A helical binder has to cover an uneven surface on this target, a CENP-V/GFA domain-containing protein from Burkholderiaceae. Aromatic and aliphatic side chains lie across its strands and loops, interspersed with amides, charges and exposed backbone. The chemical problem is to bury the greasy parts without stranding polar groups that would otherwise bond to water.

The target sequence is: MLRTYRGGCHCQSVRFEAQIDFSEGTVKCNCTFYSKAWLWLVNVRPEAFRLLTDENALMVYRGKNPFAHHPFCKRCGVHVFDRVDMPNETGFRYVNINIMCIDDLNVDEALSAPIVYVNGLQNDWSNPPSETRHL

The starting design, an 89-residue minibinder, is: MKKKKKITLKELIKEVSKISENNPSLMHIFFNALLQLYSEIAKTDKNIDADVSSEDLEKLIKVLESRDSRLDPEAKEFVKELKEIIKKN

Co-folded model of the target and the binder:
């Protein structure tokens, strides 16, 4: 069921609102950035995500993927969300939300669908990684 | 209505984006599969208007079919269209 959620970083300097349907699934990827940040993600369309605080509260990390922006809170360092945007003329854009940043998270609701495990480390988008217990 | 013998990377990304709108949990997977194709084409001076090879279409079809149980009817029809493009080449 699609619902409106609010959340933020640990110090609350970064706050957001998003429409999320957890029954559609959540994602864990073993690719190096998401492994090091240890993120449990839900994907939403950009229109379903709204930053409630000034963008000046964020710094942006840009890694090897030129289309991904990894903002994090300047004060507490938490990565609350990513923005991913393939070239603008294609229109493929989405937001990843760090699920653990959602206020008063109901873990049973967030796990209502199986986690989609993704083998980004091997660039294997067809098969899950052989090991997922550490993700 | 006889369709294309080929599909450009730009067209492919647009169609997969539409599929992803109805299947949010697949956005990460499909985006990164397309990113791999995009990075390879960008290295050759070609842009997203370049036609996608049959070999690369087969790679994407494999990714889409690995998630077949989550694809809606429009997405499944798109996979069929990609397979027809491969047969014509």
């Amino acid at each position: 069921m699609l619902r409106t959620y609010r959340g933020g970083c640990h110090c609350q300097s970064v706050r957001f609102e998003a429409q999320i349907d957890f029954s559609e699934g959540t994602v864990k990827c073993n690719c190096t950035f998401y492994s090091k940040a240890w993120l449990w993600l839900v994907n939403v369309r950009p229109e379903a995500f709204r930053l409630l605080t000034d963008e000046n509260a964020l710094m942006v990390y840009r890694g090897k993927n030129p289309f991904a922006h990894h903002p994090f809170c300047k004060r507490c360092g938490v990565h609350v969300f990513d923005r991913v945007d393939m070239p603008n003329e294609t229109g493929f854009r989405y937001v990843n939300i760090n699920i653990m940043c959602i206020d008063d998270l109901n873990v049973d609701e967030a796990l209502s669908a199986p986690i989609v495990y993704v083998n980004g480390l091997q660039n294997d988008w067809s098969n899950p990684p052989s090991e997922t217990r550490h993700l | 209505m006889k369709k294309k013998k080929k599909i450009t990377l730009k067209e492919l990304i647009k169609e997969v984006s539409k599929i992803s709108e109805n299947n949010p949990s697949l956005m990460h997977i499909f985006f990164n599969a397309l990113l791999q194709l995009y990075s390879e084409i960008a290295k050759t001076d070609k842009n997203i208007d370049a036609d996608v090879s049959s070999e690369d279409l087969e790679k994407l079809i494999k990714v889409l079919e690995s998630r077949d149980s989550r694809l809606d009817p429009e997405a499944k029809e798109f996979v069929k269209e990609l397979k027809e493009i491969i047969k014509k080449n």

All structures and effects described here come from computation, and none from experiment. Each round applies several mutations to the running best, and mutations always refer to the binder.

Round 1. As long as S20D/F31Y/K62E is included, the binder is predicted to fall far short of the running best, here the starting design. No reliable pose emerges. Originally, binder F31 sits on helix 2 among target F67, V84, M86, F92 and Y94, while binder S20 also touches target F92, and K62 grazes target S126. Adding a hydroxyl and a carboxylate beside a hydrophobic patch could be costly, though the blame cannot be divided.

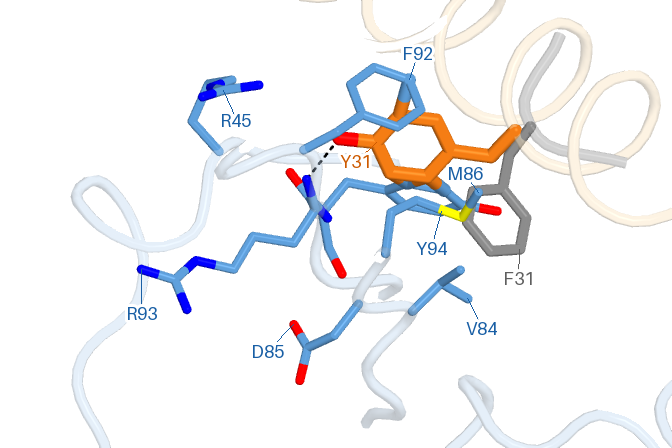
F31Y near target V84, M86, F92 and Y94, with the old side chain gray, the new one orange and target residues blue. Throughout, dashed lines are the polar contacts of just the one model drawn; the text goes by what most predictions agree on, which may be fewer bonds.

Round 2. I13M/K14R/M27A keeps predicted affinity about where it is, so the start stands. On helix 1, binder M13 holds target M86 and T90 but lets go of F92, and R14 only brushes the target's E89–T90 stretch. Binder A27 keeps target Y94 and loses N43. New packing elsewhere, such as binder L26 on target V116, may offset these losses.

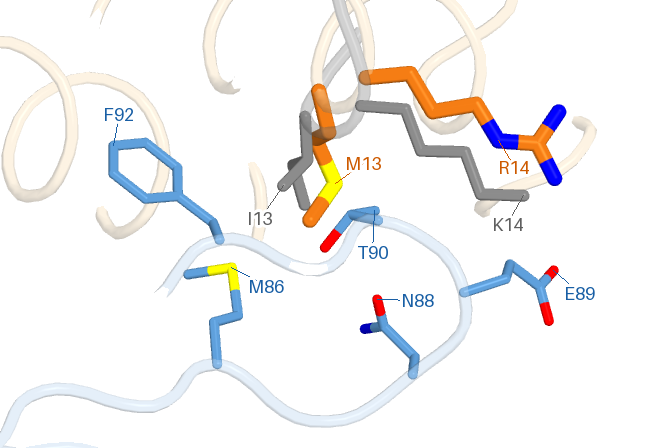
I13M and K14R beside target M86, E89, T90 and F92.

Round 3. E21D/F31Y/Y38L, applied to this binder, yields a looser modelled complex and is dropped. Binder Y31 retains target M86 and Y94 and meets R93, but gives up F67, V84 and F92. Binder L38 also leaves target F67, for P87, while position 21 stays marginal. The target's F67 thus loses two aromatic partners, a plausible source of the decline.

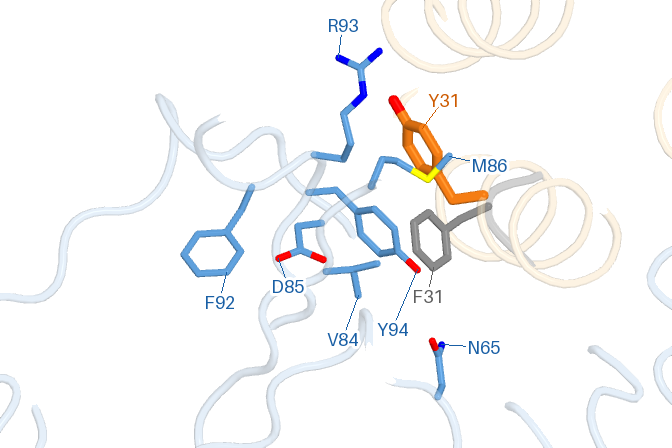
F31Y among target V84, M86, F92, R93 and Y94.

Round 4. After A33N/L35W/Q36L, the binder is expected to bind much as before, and the start is retained. The broad ring of binder W35 adds target P66 to the leucine's contacts with N65 and F67. Binder N33 stays against target W125, and L36 settles on target N123. Extra contact does not automatically bring a predicted gain.

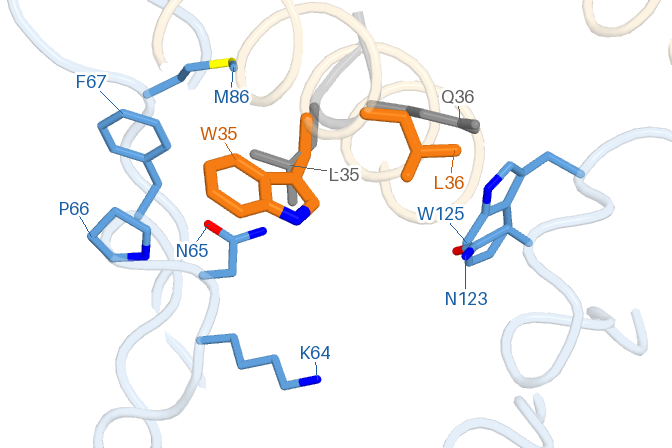
L35W and Q36L with target N65, P66, F67, N123 and W125.

Round 5. The computed verdict on V16N/F31I/S66D is strongly detrimental, with no dependable pose. Binder V16 originally skims target F92, and S66, on helix 3, hydrogen-bonds to the backbone of target S126. Aspartate cannot donate such a bond, and a branched isoleucine may fill the space at 31 less well than a flat ring. Both explanations are inferences.

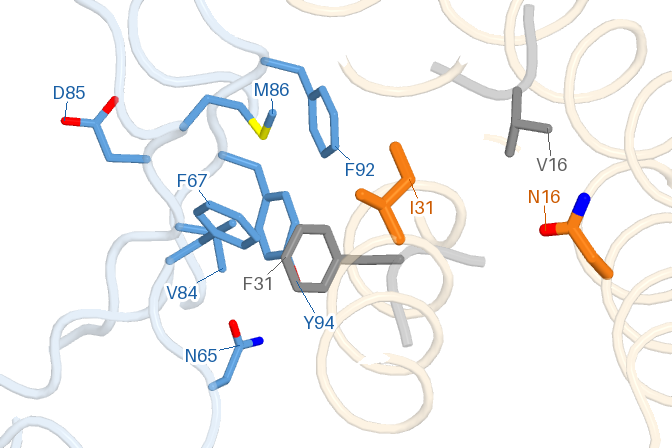
F31I and V16N near target F67, V84, M86, F92 and Y94.

Round 6. Relative to the running best, K14L/F31M/N32S weakens the predicted association. Binder L14 and S32 keep their respective target partners, T90 and W125. Binder M31 still reaches target M86, F92 and Y94, but misses F67 and V84, as tyrosine does. Hydrophobicity alone seems insufficient here, and the shape of phenylalanine probably matters.

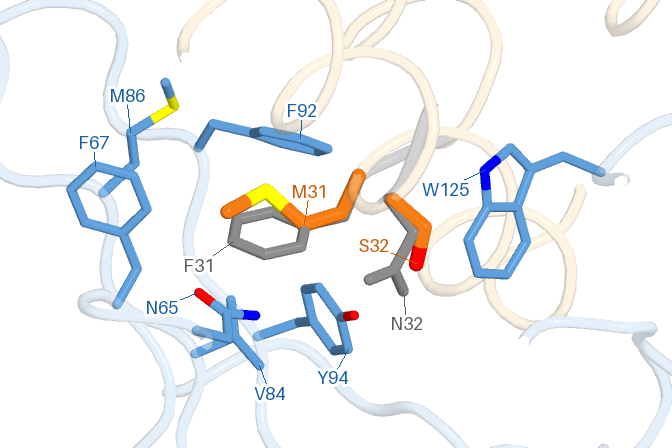
F31M and N32S with target F67, V84, M86, F92, Y94 and W125.

Round 7. With S17N/I29E/F31M included, the binder is predicted to underperform badly, and its placement becomes uncertain. In the start, binder I29 lies on target V118 and W125, where a glutamate would face the cost of burying a charge. Binder S17 bonds to the backbone of target G91, and asparagine may crowd that spot. F31M is also present in the previous decline, so it remains a suspect.

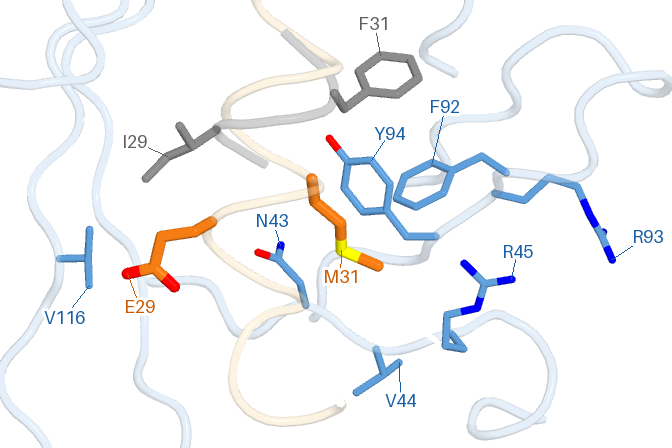
F31M and I29E near target N43, F92, Y94 and V116.

Round 8. S17V/S20M/N32D lowers computed affinity, leaving the start in place. Binder V17 and M20 both touch target F92, but the hydrogen bond to G91 disappears, and binder I13 and K14 slip off target F92 and T90. Bulkier residues may be nudging helix 1 away. Binder D32 also puts a charge against target W125, another possible penalty.

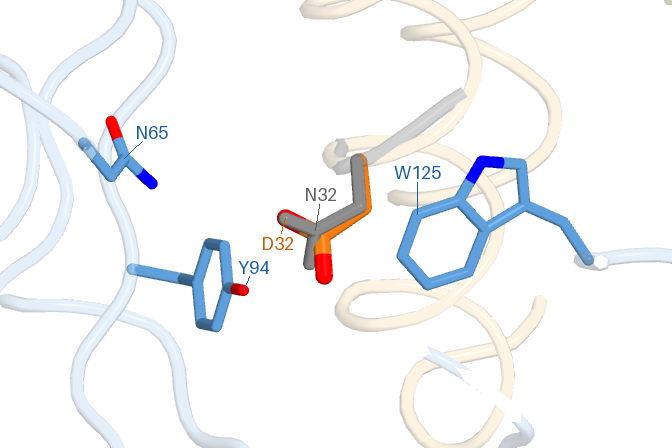
N32D beside target N65, Y94 and W125.

Round 9. H28Y/A33P/L34W yields a far looser binder by prediction, without a trustworthy pose. Binder H28 normally lies against target V27, C29, Y34 and V118, and tyrosine may be too long or too polar at its tip for that space. Proline at 33, which faces target W125, removes a backbone hydrogen bond within helix 2. Tryptophan at 34 adds bulk beside target F92. Any of these could be responsible.

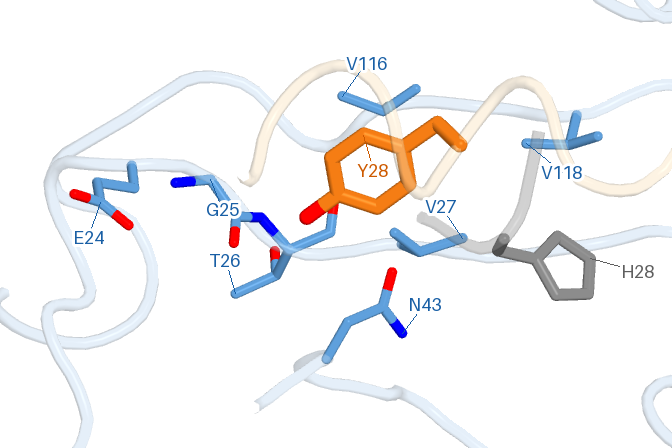
H28Y, laid onto the earlier design's pose, near target E24, V27, N43 and V118.

Round 10. After I13Y/H28V/I29W, the binder likely binds much more loosely, and again the model cannot place it with confidence. Large rings replace isoleucines that fit against target M86, T90 and F92 on one side and V118 and W125 on the other. Valine meanwhile shortens the reach of binder position 28. The combination may overfill two sites and underfill a third.

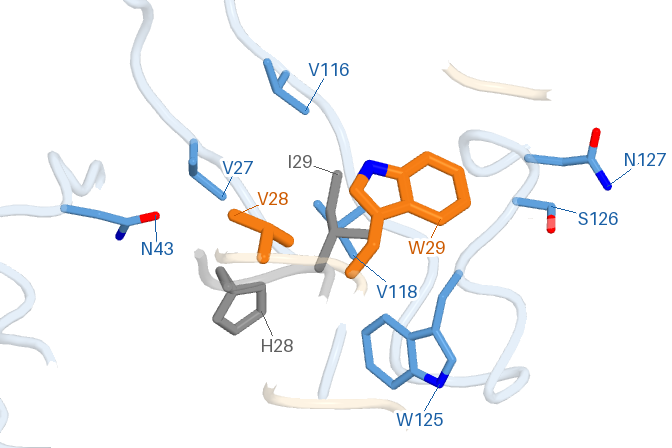
H28V and I29W, laid onto the earlier design's pose, near target V27, N43, V118 and W125.

Round 11. The predicted effect of H28F/L35Y/D51F is beneficial, and this variant becomes the running best. Binder F28 keeps target V27, C29 and Y34 and the backbone hydrogen bond to N43, while exchanging V118 for L41. A ring without polar atoms plausibly suits these largely hydrophobic neighbours better than histidine or tyrosine. Binder Y35 adds target P66, and F51, in a loop, makes no lasting target contact. Position 28 is an attractive explanation, but it is not tested alone.

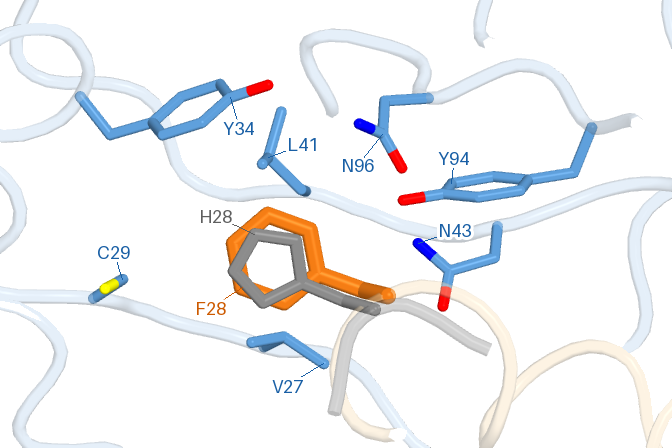
H28F among target V27, C29, Y34, L41 and N43.

Round 12. Relative to the new running best, K10R/M27L/R67K leaves the modelled association essentially unaltered and is not kept. Binder R10 preserves the lysine's salt bridge with target E89. Binder L27 adds target N43 to F92 and Y94, while K67 loses the arginine's hydrogen bond to the backbone of target W125. These conservative changes appear either minor or mutually cancelling.

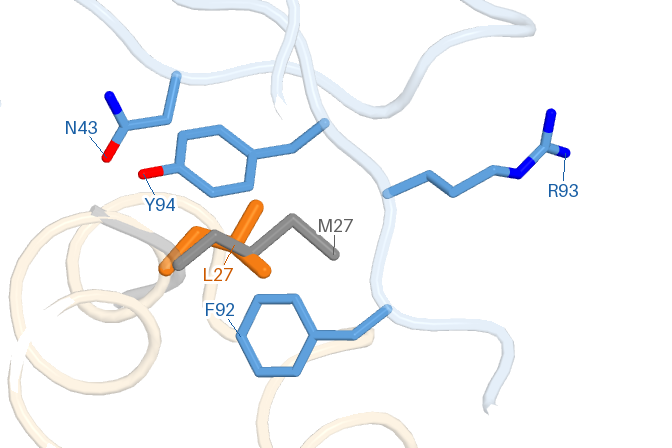
M27L beside target N43, F92 and Y94.

Round 13. With S20A/M27A/Y35W, the binder is expected to track the running best closely, so nothing is carried forward. Binder W35 covers the same target residues as tyrosine: N65, P66 and F67. Binder A20 rests more fully on target F92, whereas A27 leaves it and keeps Y94. The long methionine at 27 again looks dispensable.

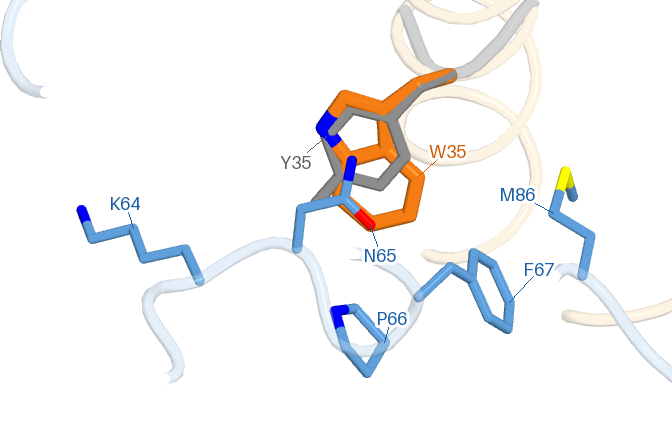
Y35W against target N65, P66 and F67.

Round 14. I13N/V63T/R67E sharply lowers predicted affinity. Binder N13 keeps only target T90, abandoning M86 and F92, as one might expect of an amide replacing a hydrocarbon. On helix 3, binder T63 still touches target W125, but E67 loses the bond to its backbone, and binder I29 comes away from it too. The backbone bond from binder F28 to target N43 also goes, suggesting a disturbance across the interface.

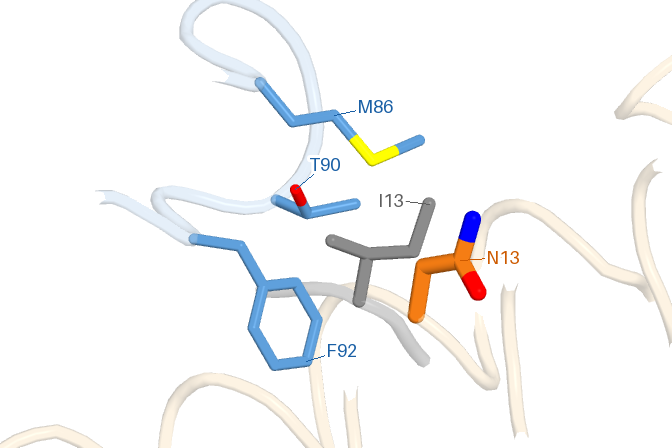
I13N beside target M86, T90 and F92.

Round 15. I13H/E21Q/L34V yields a weaker binder in the calculation and is set aside. Binder H13 loses target F92, and the shorter V34 no longer reaches target M86 or F92, while Q21 remains peripheral. Binder F31 also loses target F67. Since M13 gives up F92 in round 2 without an overall cost, histidine's polarity or the gap at 34 seems the likelier cause.

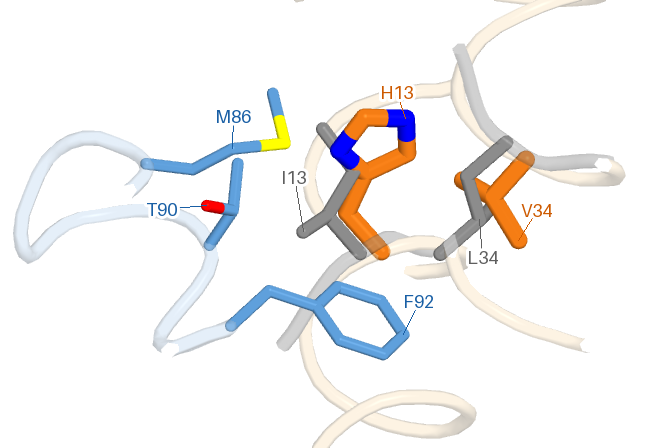
I13H and L34V near target M86, T90 and F92.

Round 16. After S17A/S20V/S25G, the binder is predicted to bind more tightly, and all three mutations are carried forward. Binder A17 stays on target F92, and both V20 and the unchanged V16 now rest against that ring. Compact nonpolar groups may enclose it better than the bulkier pair of round 8. Binder G25 gives up the serine's hydrogen bond to the backbone of target E24, and the salt bridge from binder K10 to target E89 goes too, so neither appears essential.

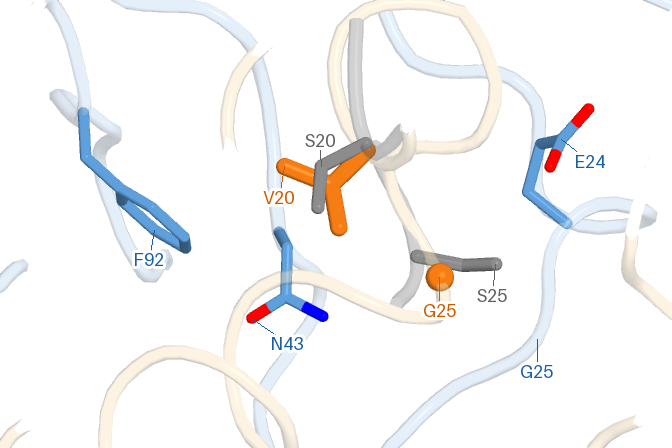
S25G and S20V with target E24, G25, N43 and F92.

Round 17. The computed verdict on N22R/P24I/M27A is favorable, making this the running best. Binder P24 touches only target E24, whereas I24 packs against target N43, V44 and R45 and forms a backbone hydrogen bond to E24. Unlike proline, isoleucine has a backbone NH to offer. Binder G25 gains backbone bonds to target E24 and N43 as well. Binder A27 keeps target N43 and Y94, and R22 scarcely meets target R45. Because M27A also appears in two neutral variants, P24I is the likeliest contributor, although alanine may make room for it.

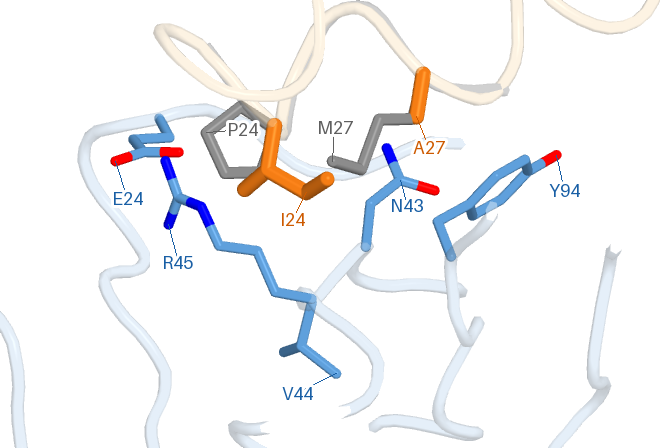
M27A and P24I with target E24, N43, V44, R45 and Y94.

Round 18. Relative to the running best, K10L/I19V/S66A makes no clear difference to the predicted association and is not adopted. Binder L10 touches target T90 as well as E89, A66 stays on target S126, and position 19 remains out of contact. Helix 3 gains hydrogen bonds to target W125 and S126, while binder G25 loses its bond to target E24 and I29 leaves W125, perhaps an even trade.

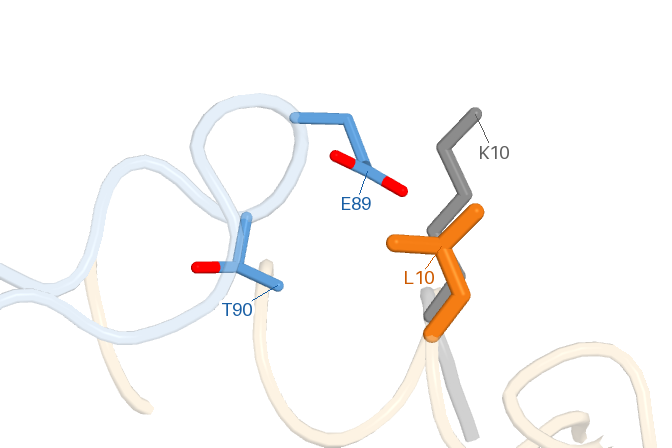
K10L beside target E89 and T90.

The best design overall is that of round 17, carrying S17A/S20V/N22R/P24I/S25G/M27A/H28F/L35Y/D51F. It has a confidently modelled interface and is predicted to bind far better than the start.

Its sequence is: MKKKKKITLKELIKEVAKIVERNIGLAFIFFNALYQLYSEIAKTDKNIDAFVSSEDLEKLIKVLESRDSRLDPEAKEFVKELKEIIKKN

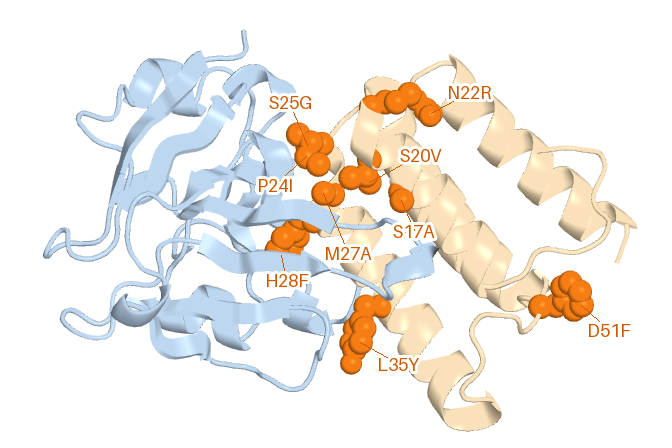
The final complex, with the target pale blue, the binder pale orange and side chains that differ from the start shown as orange spheres.

For this target, the predictions favor a helix 2 anchored by two phenylalanines. Binder F31 spans the target patch around F67, V84, M86, F92 and Y94, and every variant replacing it fares worse. Binder F28 lies against target V27, C29, Y34, L41 and V118. Around these, the favored arrangement has isoleucine at binder position 29 against target V118 and W125, leucine at 34 against target M86 and F92, and tyrosine or tryptophan at 35 along target N65–F67.

On helix 1, the models prefer an aliphatic side chain or methionine at 13 and compact nonpolar residues at 16, 17 and 20 around target F92. At the beginning of helix 2, they favor isoleucine at 24 and glycine at 25, with backbone bonds to target E24 and N43. Binder positions 10 and 27 are comparatively permissive.

The predictions argue against polar residues at binder position 13, acidic ones at 20, 29 or 32, a shorter side chain at 34 and proline in the middle of helix 2. Since every mutation is tested in company, these preferences are inferred from patterns across variants.